# Antibody variants against an Lrp family regulator

The target is a DNA-binding Lrp family transcriptional regulator from Thermocatellispora tengchongensis.

Target sequence: MERDHDPTGWTFLTRHARALILIHRDPHIRIRDLATAMGTTERTAQNIVADLTADGYLTRLRTGRRTTYLIDSTKSLRYPPAAPLPVSVLLEVLAASAPQAITPAARPSAPML

Starting antibody Fv, with heavy chain (HC) and light chain (LC) each numbered sequentially: VH: EVQLVQSGAEVKKPGESLKISCKGSGYSFTLYFIGWVRQMPGKGLEWMGMIDPFNSYTRYSPSFQGQVTISADKSITTAYLQWSSLKASDTAMYYCARVRTFDRGVIVDPWGQGTLVTVSS VL: DIVMTQTPLSSPVTLGQPASISCRSSQSLLNRMGINALSWLQQRPGQPPRLLIYKASDRFSGVPDRFSGSGAGTDFTLKISRVEAEDVGVYYCMQLLEDPITFGGGTKVEIK

The predicted pose of the binder on its target:
């Protein structure tokens, strides 16, 4: 696949891992804001969420016109050298990191670090 | 083992404030939502609302909006339910429960043991 | 809000006989992934609720195989094939499709 608007050319974490981190920070995140934070298109962000959902890493709870995402943090990472490590390891280490550069707060109480 | 342990039974008078607690242990507290459920004496279960302890994002069922406050202190792995001014109609058993993804579904498990709140003059 | 209606309100049952509990939702509980977001809970006297069945038909860990769930969309059934003394309590259906999460009114199972 061609580079999809990534200004650096590569990153240490896959898009799926970054999506899980961003969703854990803001489970109510809109697809457009997820895409912006990931530096990709809305279509690509939707496809990534669909992948995670189909494989059981995410479920949806409908919250009015929005979605609340719930992560199965007990599932194993999809990375053979890291198996059988659970998704919780990824989230506990990385979700408390620096604030998203351009993501608007979806809720007034969500901190912008 | 994963546990939710709630604070003890309370006997209160109308107009008093109250804050009850739900302490999680045996799991990473900030990875899961905590829900609160009311059960009035001899009645069924009512969803009150839920909180994400990671960021304090909170949702209330419409009938409980403005009636209670749901909060969490992630540093001591504890969620709270509180009233600024209790009414006799607040007499009930209150449960906390963990909301999570399991096997491609949303489930609510485990449940705390419950906190009985009695409000009478 | 999704309204959950349970029948019967009370189900007196002879020990060793089957029990059947019905739950109807005001709208379909089938989600985008083709999964019915319906759970069944058991509440024994003096105890907190306990998860029995999730996704309409899947038994949760530690739940005896005499408990089974069926149905789809708006109509769901919990069956106990042979009621035991320990099955006395109130059973609730619970929708997990949308917030606010809502419960059926409960069905009391008693030994006759």
């Amino acid at each position: 696949m061609e580079r999809d608007h990534d200004p650096t050319g590569w990153t240490f974490l896959t898009r799926h891992a970054r999506a899980l981190i961003l969703i854990h920070r803001d489970p109510h995140i809109r697809i457009r804001d997820l895409a912006t934070a990931m530096g990709t298109t809305e279509r690509t962000a939707q496809n990534i969420v669909a992948d995670l959902t189909a494989d059981g890493y995410l479920t949806r709870l409908r919250t009015g016109r929005r979605t609340t995402y719930l992560i199965d943090s007990t599932k194993s990472l999809r990375y053979p050298p890291a198996a059988p490590l659970p998704v919780s390891v990824l989230l506990e280490v990385l979700a408390a990191s620096a604030p998203q550069a351009i993501t608007p707060a979806a809720r007034p109480s969500a901190p912008m670090l | 083992e994963v546990q939710l342990v709630q604070s003890g039974a309370e006997v209160k008078k109308p107009g008093e404030s109250l804050k009850i607690s739900c302490k999680g242990s045996g799991y990473s507290f900030t990875l899961y939502f905590i829900g609160w459920v009311r059960q009035m004496p001899g009645k069924g279960l009512e969803w009150m609302g839920m909180i994400d302890p990671f960021n304090s994002y909170t949702r209330y069922s419409p009938s409980f909006q403005g009636q209670v406050t749901i909060s969490a202190d992630k540093s001591i792995t504890t969620a709270y339910l509180q009233w600024s001014s209790l009414k006799a109609s607040d007499t009930a058993m209150y449960y906390c429960a963990r909301v999570r993804t399991f096997d491609r579904g949303v489930i609510v498990d485990p449940w705390g043991q419950g906190t009985l709140v009695t409000v009478s003059s | 809000d999704i309204v959950m209606t349970q029948t019967p309100l009370s189900s007196p049952v002879t020990l060793g006989q089957p029990a059947s509990i019905s739950c109807r939702s005001s709208q379909s509980l089938l989600n985008r992934m083709g999964i019915n977001a319906l759970s069944w809970l058991q509440q024994r006297p003096g105890q907190p609720p306990r998860l029995l069945i999730y996704k309409a038909s899947d038994r949760f860990s530690g739940v005896p195989d005499r408990f089974s769930g069926s149905g789809a969309g708006t109509d769901f059934t919990l069956k106990i094939s042979r009621v035991e003394a320990e099955d006395v309590g109130v059973y609730y259906c619970m929708q997990l499709l949308e917030d606010p999460i809502t419960f059926g009114g409960g069905t009391k199972v008693e030994i006759k």

All structures and binding outcomes here are predicted by computation rather than measured.

## 1. HC F33W+F102H

What happens when aromatic residues in CDR-H1 and CDR-H3 are swapped together?

Result: HC F33W+F102H ranks worse than the starting design, which remains the incumbent. HC W33 meets target P27, T68 and L70 as phenylalanine does, and HC position 102 only grazes target D72 with either ring. Nearby, HC T101 loses its hydrogen bond to the target L70 backbone. This mutant alone cannot show which swap is responsible.

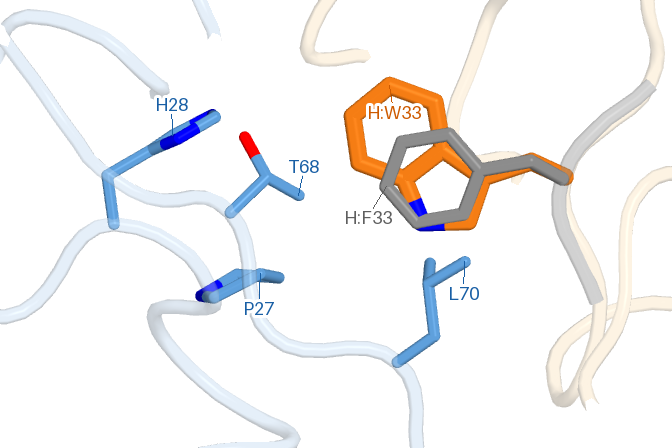
HC F33W, with the old side chain in gray, the new one in orange and target P27, H28, T68 and L70 in blue. Throughout, dashed lines are the polar contacts of just the one model drawn; a bond that most other predictions lack is treated as absent in the text.

## 2. HC F33V+F54S

How do smaller side chains fare in place of phenylalanines in CDR-H1 and CDR-H2?

Result: With HC F33V+F54S, predicted binding is greatly reduced. In the incumbent, HC F33 rests against target P27, T68 and L70, and HC F54 against target H24, R25 and A95. The mutant cannot be placed reliably. Losing broad ring surfaces is a likely cause, though each swap's share is unknown.

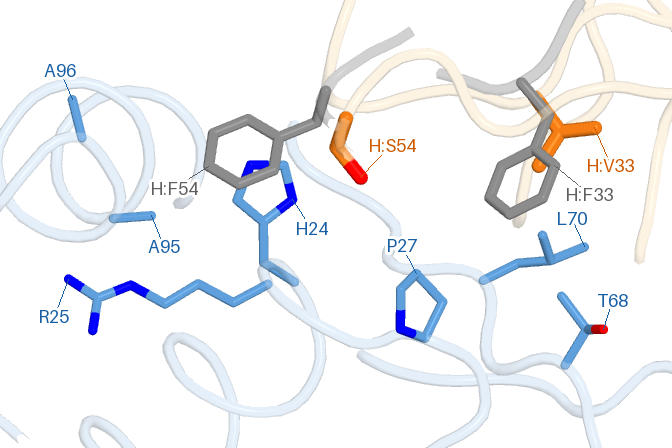
HC F33V+F54S among target H24, R25, P27, T68, L70 and A95.

## 3. HC F33W

What does tryptophan at this CDR-H1 position do on its own?

Result: HC F33W is predicted to be deleterious, even without the swap at HC 102. This time no dependable binding arrangement emerges. The patch formed by target P27, T68 and L70 may suit a phenyl ring better than the bulkier indole.

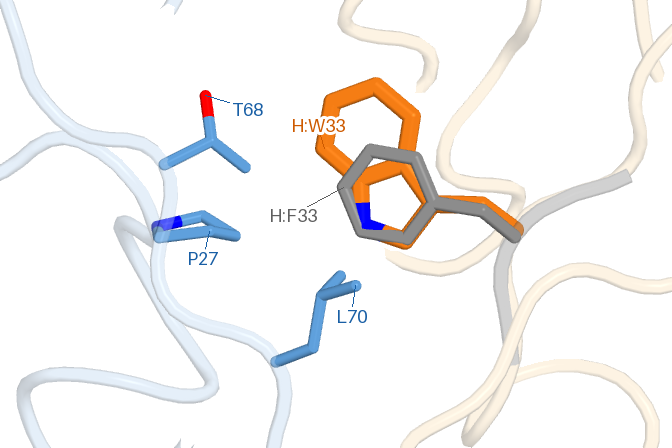
HC F33W beside target P27, T68 and L70.

## 4. LC E98R

What follows from reversing a charge in CDR-L3?

Result: LC E98R is predicted to bind more weakly. The incumbent's glutamate lies along target R62 and forms a salt bridge with it. Arginine cannot keep that charge pairing, which plausibly explains the drop, although the mutant's own contacts are uncertain.

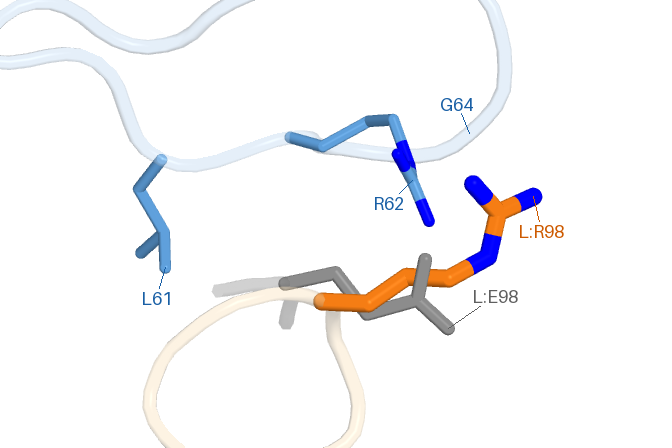
LC E98R overlaid on the incumbent's pose, near target L61, R62 and G64.

## 5. LC L96D

How does the design respond to aspartate in place of a CDR-L3 leucine?

Result: LC L96D ranks far worse. The leucine only brushes target L61, and the mutant has no reliable placement, so the contacts do not explain so large an effect. A charge at this hydrophobic position might disturb the loop.

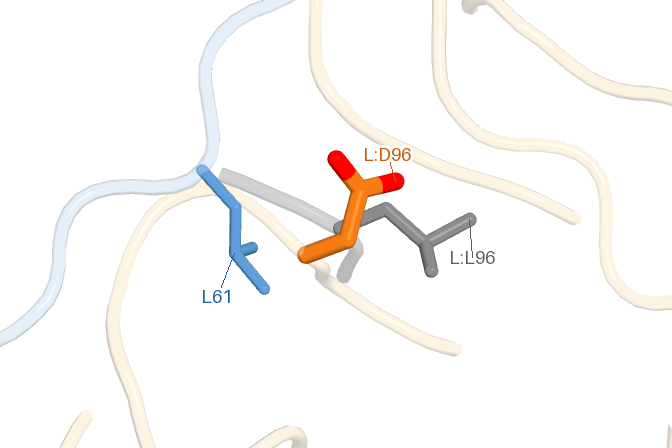
LC L96D overlaid on the incumbent's pose, beside target L61.

## 6. LC E98S

What if LC position 98 is small and uncharged?

Result: LC E98S is expected to hurt binding severely. Its contacts cannot be modelled with confidence, but serine cannot form the salt bridge to target R62. Since serine costs more than arginine here, charge seems to be only part of the story: a long side chain lying against target R62 may also matter.

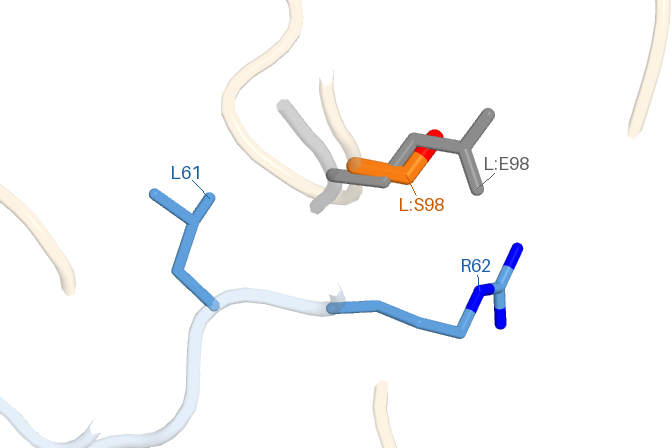
LC E98S overlaid on the incumbent's pose, near target L61 and R62.

## 7. HC T101A

What is the effect of trimming a CDR-H3 threonine to alanine?

Result: HC T101A is predicted to bind much more tightly and becomes the incumbent. Threonine hydrogen-bonds to target T59 and the target L70 backbone. Alanine gives up those bonds, stays against target T59, L70 and D72, and also meets target I71. The smaller side chain may let the loop settle closer to these strands, with no hydroxyl to strip of water.

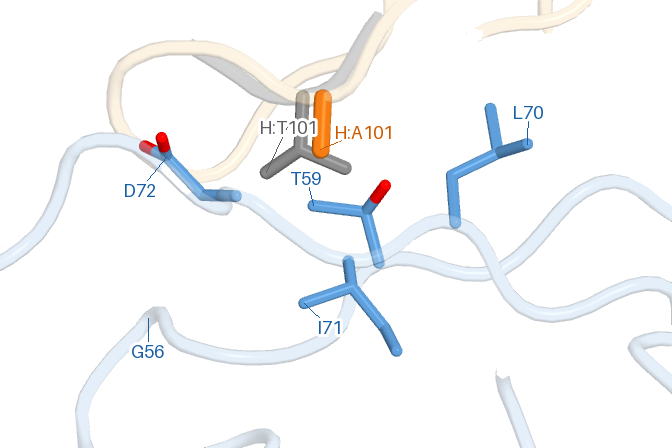
HC T101A among target G56, T59, L70, I71 and D72.

## 8. HC V106L

Does a longer hydrophobic side chain in CDR-H3 make a difference?

Result: HC V106L is predicted to be neutral, so valine stays. Valine contacts target L70, while leucine also reaches target T59 and L61. However, HC A101 loses its contact with target T59, so the gain and loss may cancel.

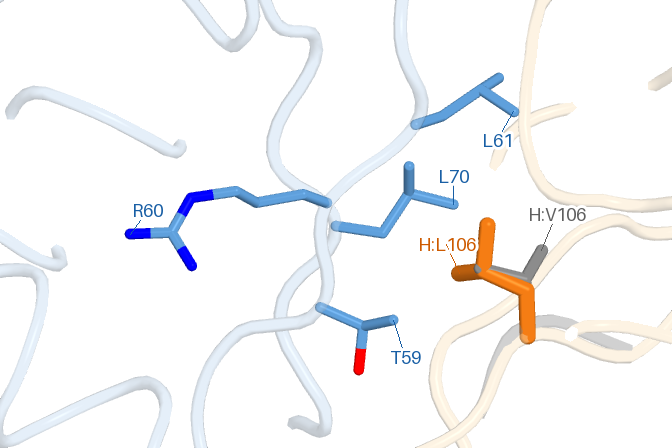
HC V106L beside target T59, R60, L61 and L70.

## 9. LC M33E

What happens when a CDR-L1 methionine becomes glutamate?

Result: Predicted binding is improved by LC M33E, which joins HC T101A in the incumbent. Methionine touches target T53 and A54. Glutamate keeps the former contact, drops the latter and forms a salt bridge with target R60. That pairing probably supplies the gain, and it may also ease repulsion between target R60 and nearby LC R32.

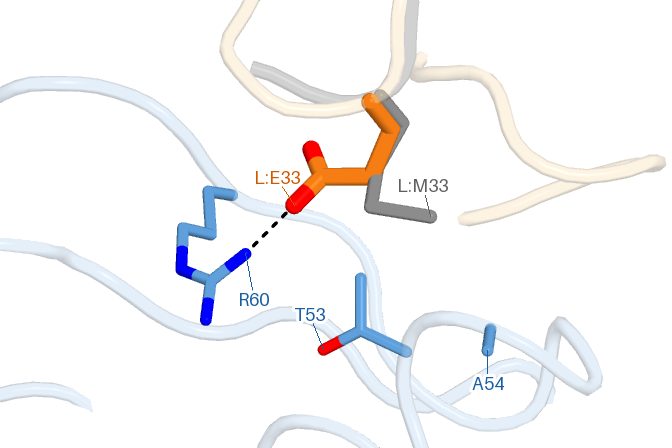
LC M33E near target T53, A54 and R60.

## 10. HC Y57S

How does serine compare with a tyrosine in CDR-H2?

Result: HC Y57S ranks about level with the incumbent and is not kept. Tyrosine leans on target H28, which serine scarcely reaches, and HC M50 loses contact with target L61. These contacts appear to contribute little in this setting.

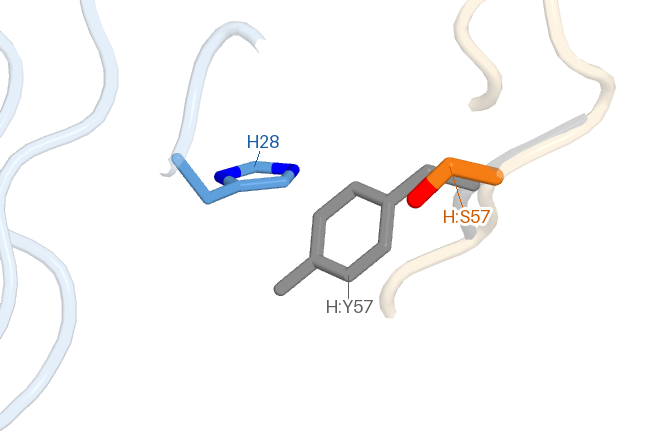
HC Y57S beside target H28.

## 11. HC N55T

What comes of exchanging a CDR-H2 asparagine for threonine?

Result: HC N55T leaves predicted binding essentially unchanged, and the incumbent stands. A hydrogen bond to the target R25 backbone gives way to simple packing against the same residue, suggesting that this bond is replaceable.

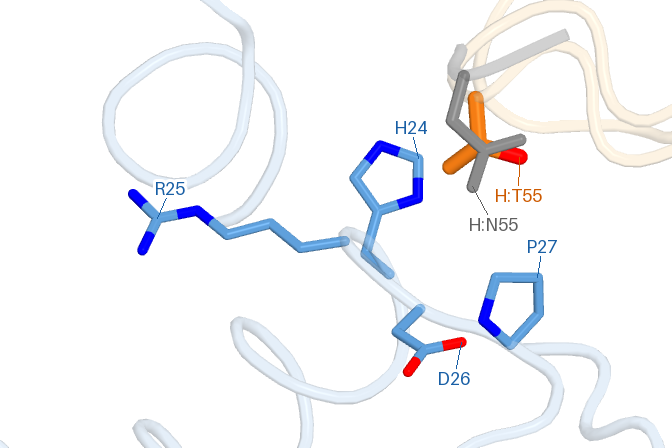
HC N55T near target H24, R25, D26 and P27.

## 12. HC R59H + LC L97G

How does a histidine in CDR-H2 combine with a glycine in CDR-L3?

Result: HC R59H + LC L97G is predicted to be neutral, and neither swap is carried forward. HC R59 contacts target T63, whereas histidine sits against target H28 and T68 and hydrogen-bonds to the former. HC M50 loses contact with target L61. LC G97 keeps leucine's backbone-to-backbone hydrogen bond with target R62, which needs no side chain. Opposing effects could be hidden within the pair.

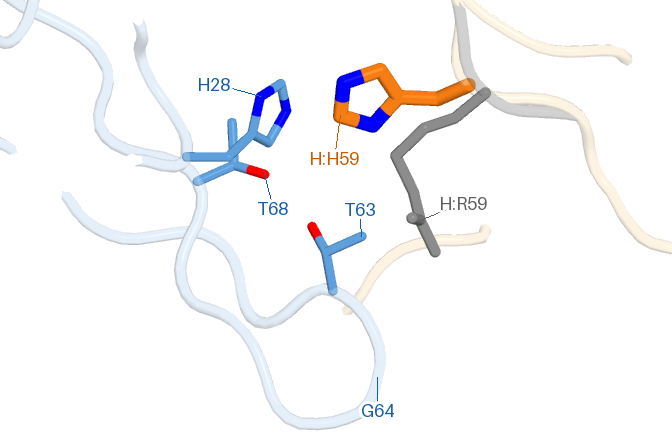
HC R59H among target H28, T63, G64 and T68.

## 13. LC N31D

What does another negative charge in CDR-L1 do?

Result: LC N31D is expected neither to help nor to hurt, so asparagine remains. Neither side chain makes a lasting contact with the target. Compared with LC M33E, this suggests that an added charge needs a partner within reach.

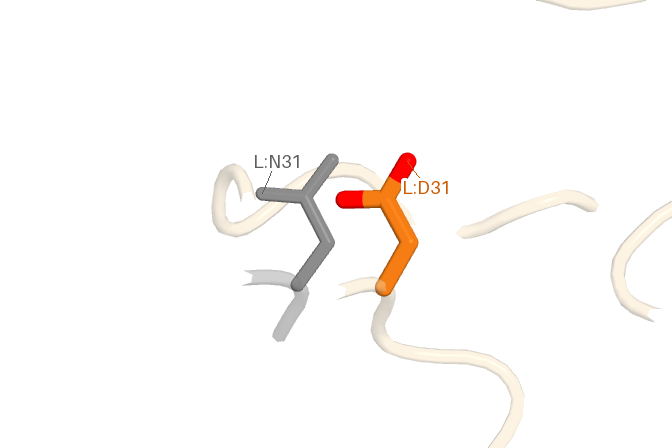
LC N31D, with no target residue close enough to draw.

## 14. HC D52Y+N55S

What if CDR-H2 gains a ring at one position and shrinks at another?

Result: HC D52Y+N55S is predicted to be beneficial, and both swaps enter the incumbent. Where aspartate only skims target H24 and P27, HC Y52 lies against both and hydrogen-bonds to the histidine. HC S55 gives up the bond to the target R25 backbone and just grazes target R25 and P27.

Elsewhere, HC Y57 gains contact with target P27 and T68, including a hydrogen bond to the latter. HC L31 parts from target H24, and HC R100 loses a hydrogen bond to target T74. Fuller aromatic contact may outweigh the losses, but neither swap is tested alone.

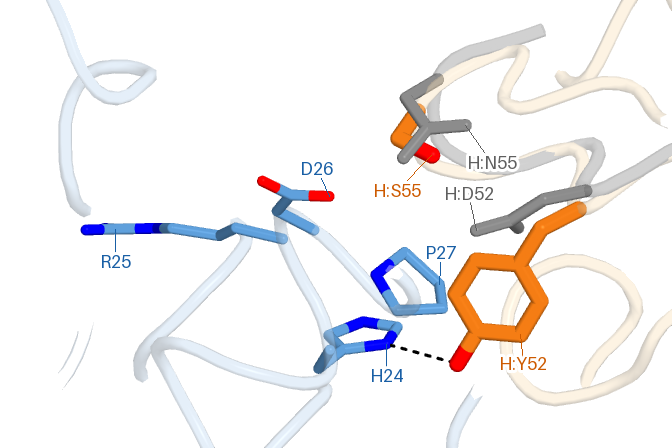
HC D52Y+N55S near target H24, R25, D26 and P27.

## 15. HC F54Y

Does adding a hydroxyl to this CDR-H2 ring matter?

Result: HC F54Y ranks about the same, and the incumbent keeps phenylalanine. Both rings rest on target H24, R25 and A95, and the hydroxyl appears to add nothing useful.

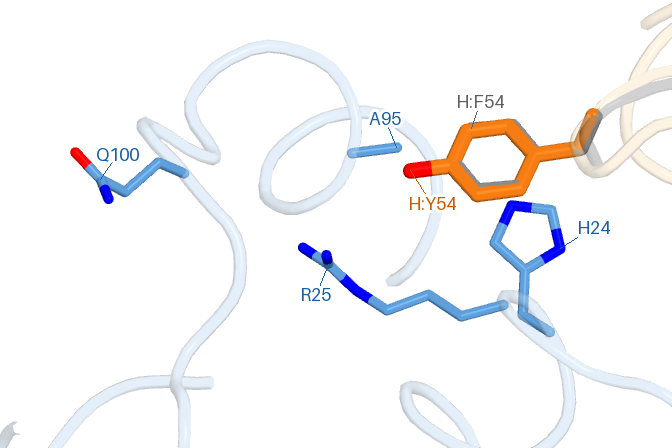
HC F54Y beside target H24, R25, A95 and Q100.

## What this target wants from a binder

The best design overall is mutant 14, which carries HC D52Y+N55S+T101A and LC M33E. It ranks far better than the start, and its interface is predicted with confidence.

Final sequence: VH: EVQLVQSGAEVKKPGESLKISCKGSGYSFTLYFIGWVRQMPGKGLEWMGMIYPFSSYTRYSPSFQGQVTISADKSITTAYLQWSSLKASDTAMYYCARVRAFDRGVIVDPWGQGTLVTVSS VL: DIVMTQTPLSSPVTLGQPASISCRSSQSLLNREGINALSWLQQRPGQPPRLLIYKASDRFSGVPDRFSGSGAGTDFTLKISRVEAEDVGVYYCMQLLEDPITFGGGTKVEIK

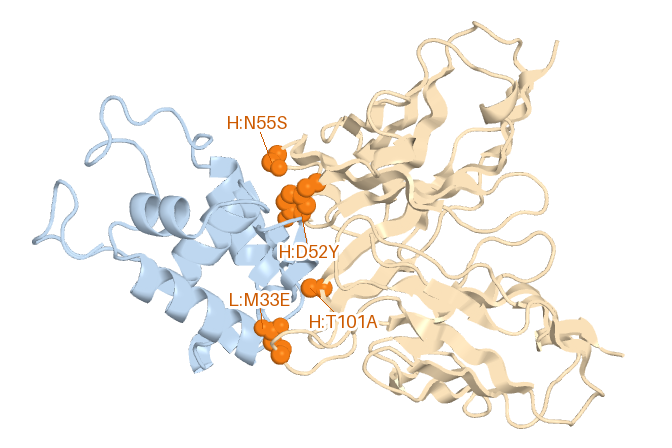
The final complex, with the target in pale blue, the binder in pale orange and side chains that differ from the start as orange spheres.

On the HC, the predictions favor aromatic side chains around target H24 and P27. These are phenylalanine at HC 33, either phenylalanine or tyrosine at HC 54, and tyrosine at HC 52, tested only with serine at HC 55. At HC 101, facing target T59, L70 and D72, they strongly prefer small, nonpolar alanine to hydrogen-bonding threonine. Valine and leucine serve about equally at HC 106.

On the LC, the predictions favor glutamates that reach target arginines: LC E33 for target R60 and LC E98 for target R62. CDR-L3 also holds the target R62 backbone through the backbones of LC L97 and D99.

The predictions argue against tryptophan at HC 33, shrinking HC F33 and F54 together, aspartate at LC 96, and arginine or serine at LC 98. They offer no reward for a negative charge at LC 31, which has no steady partner on the target.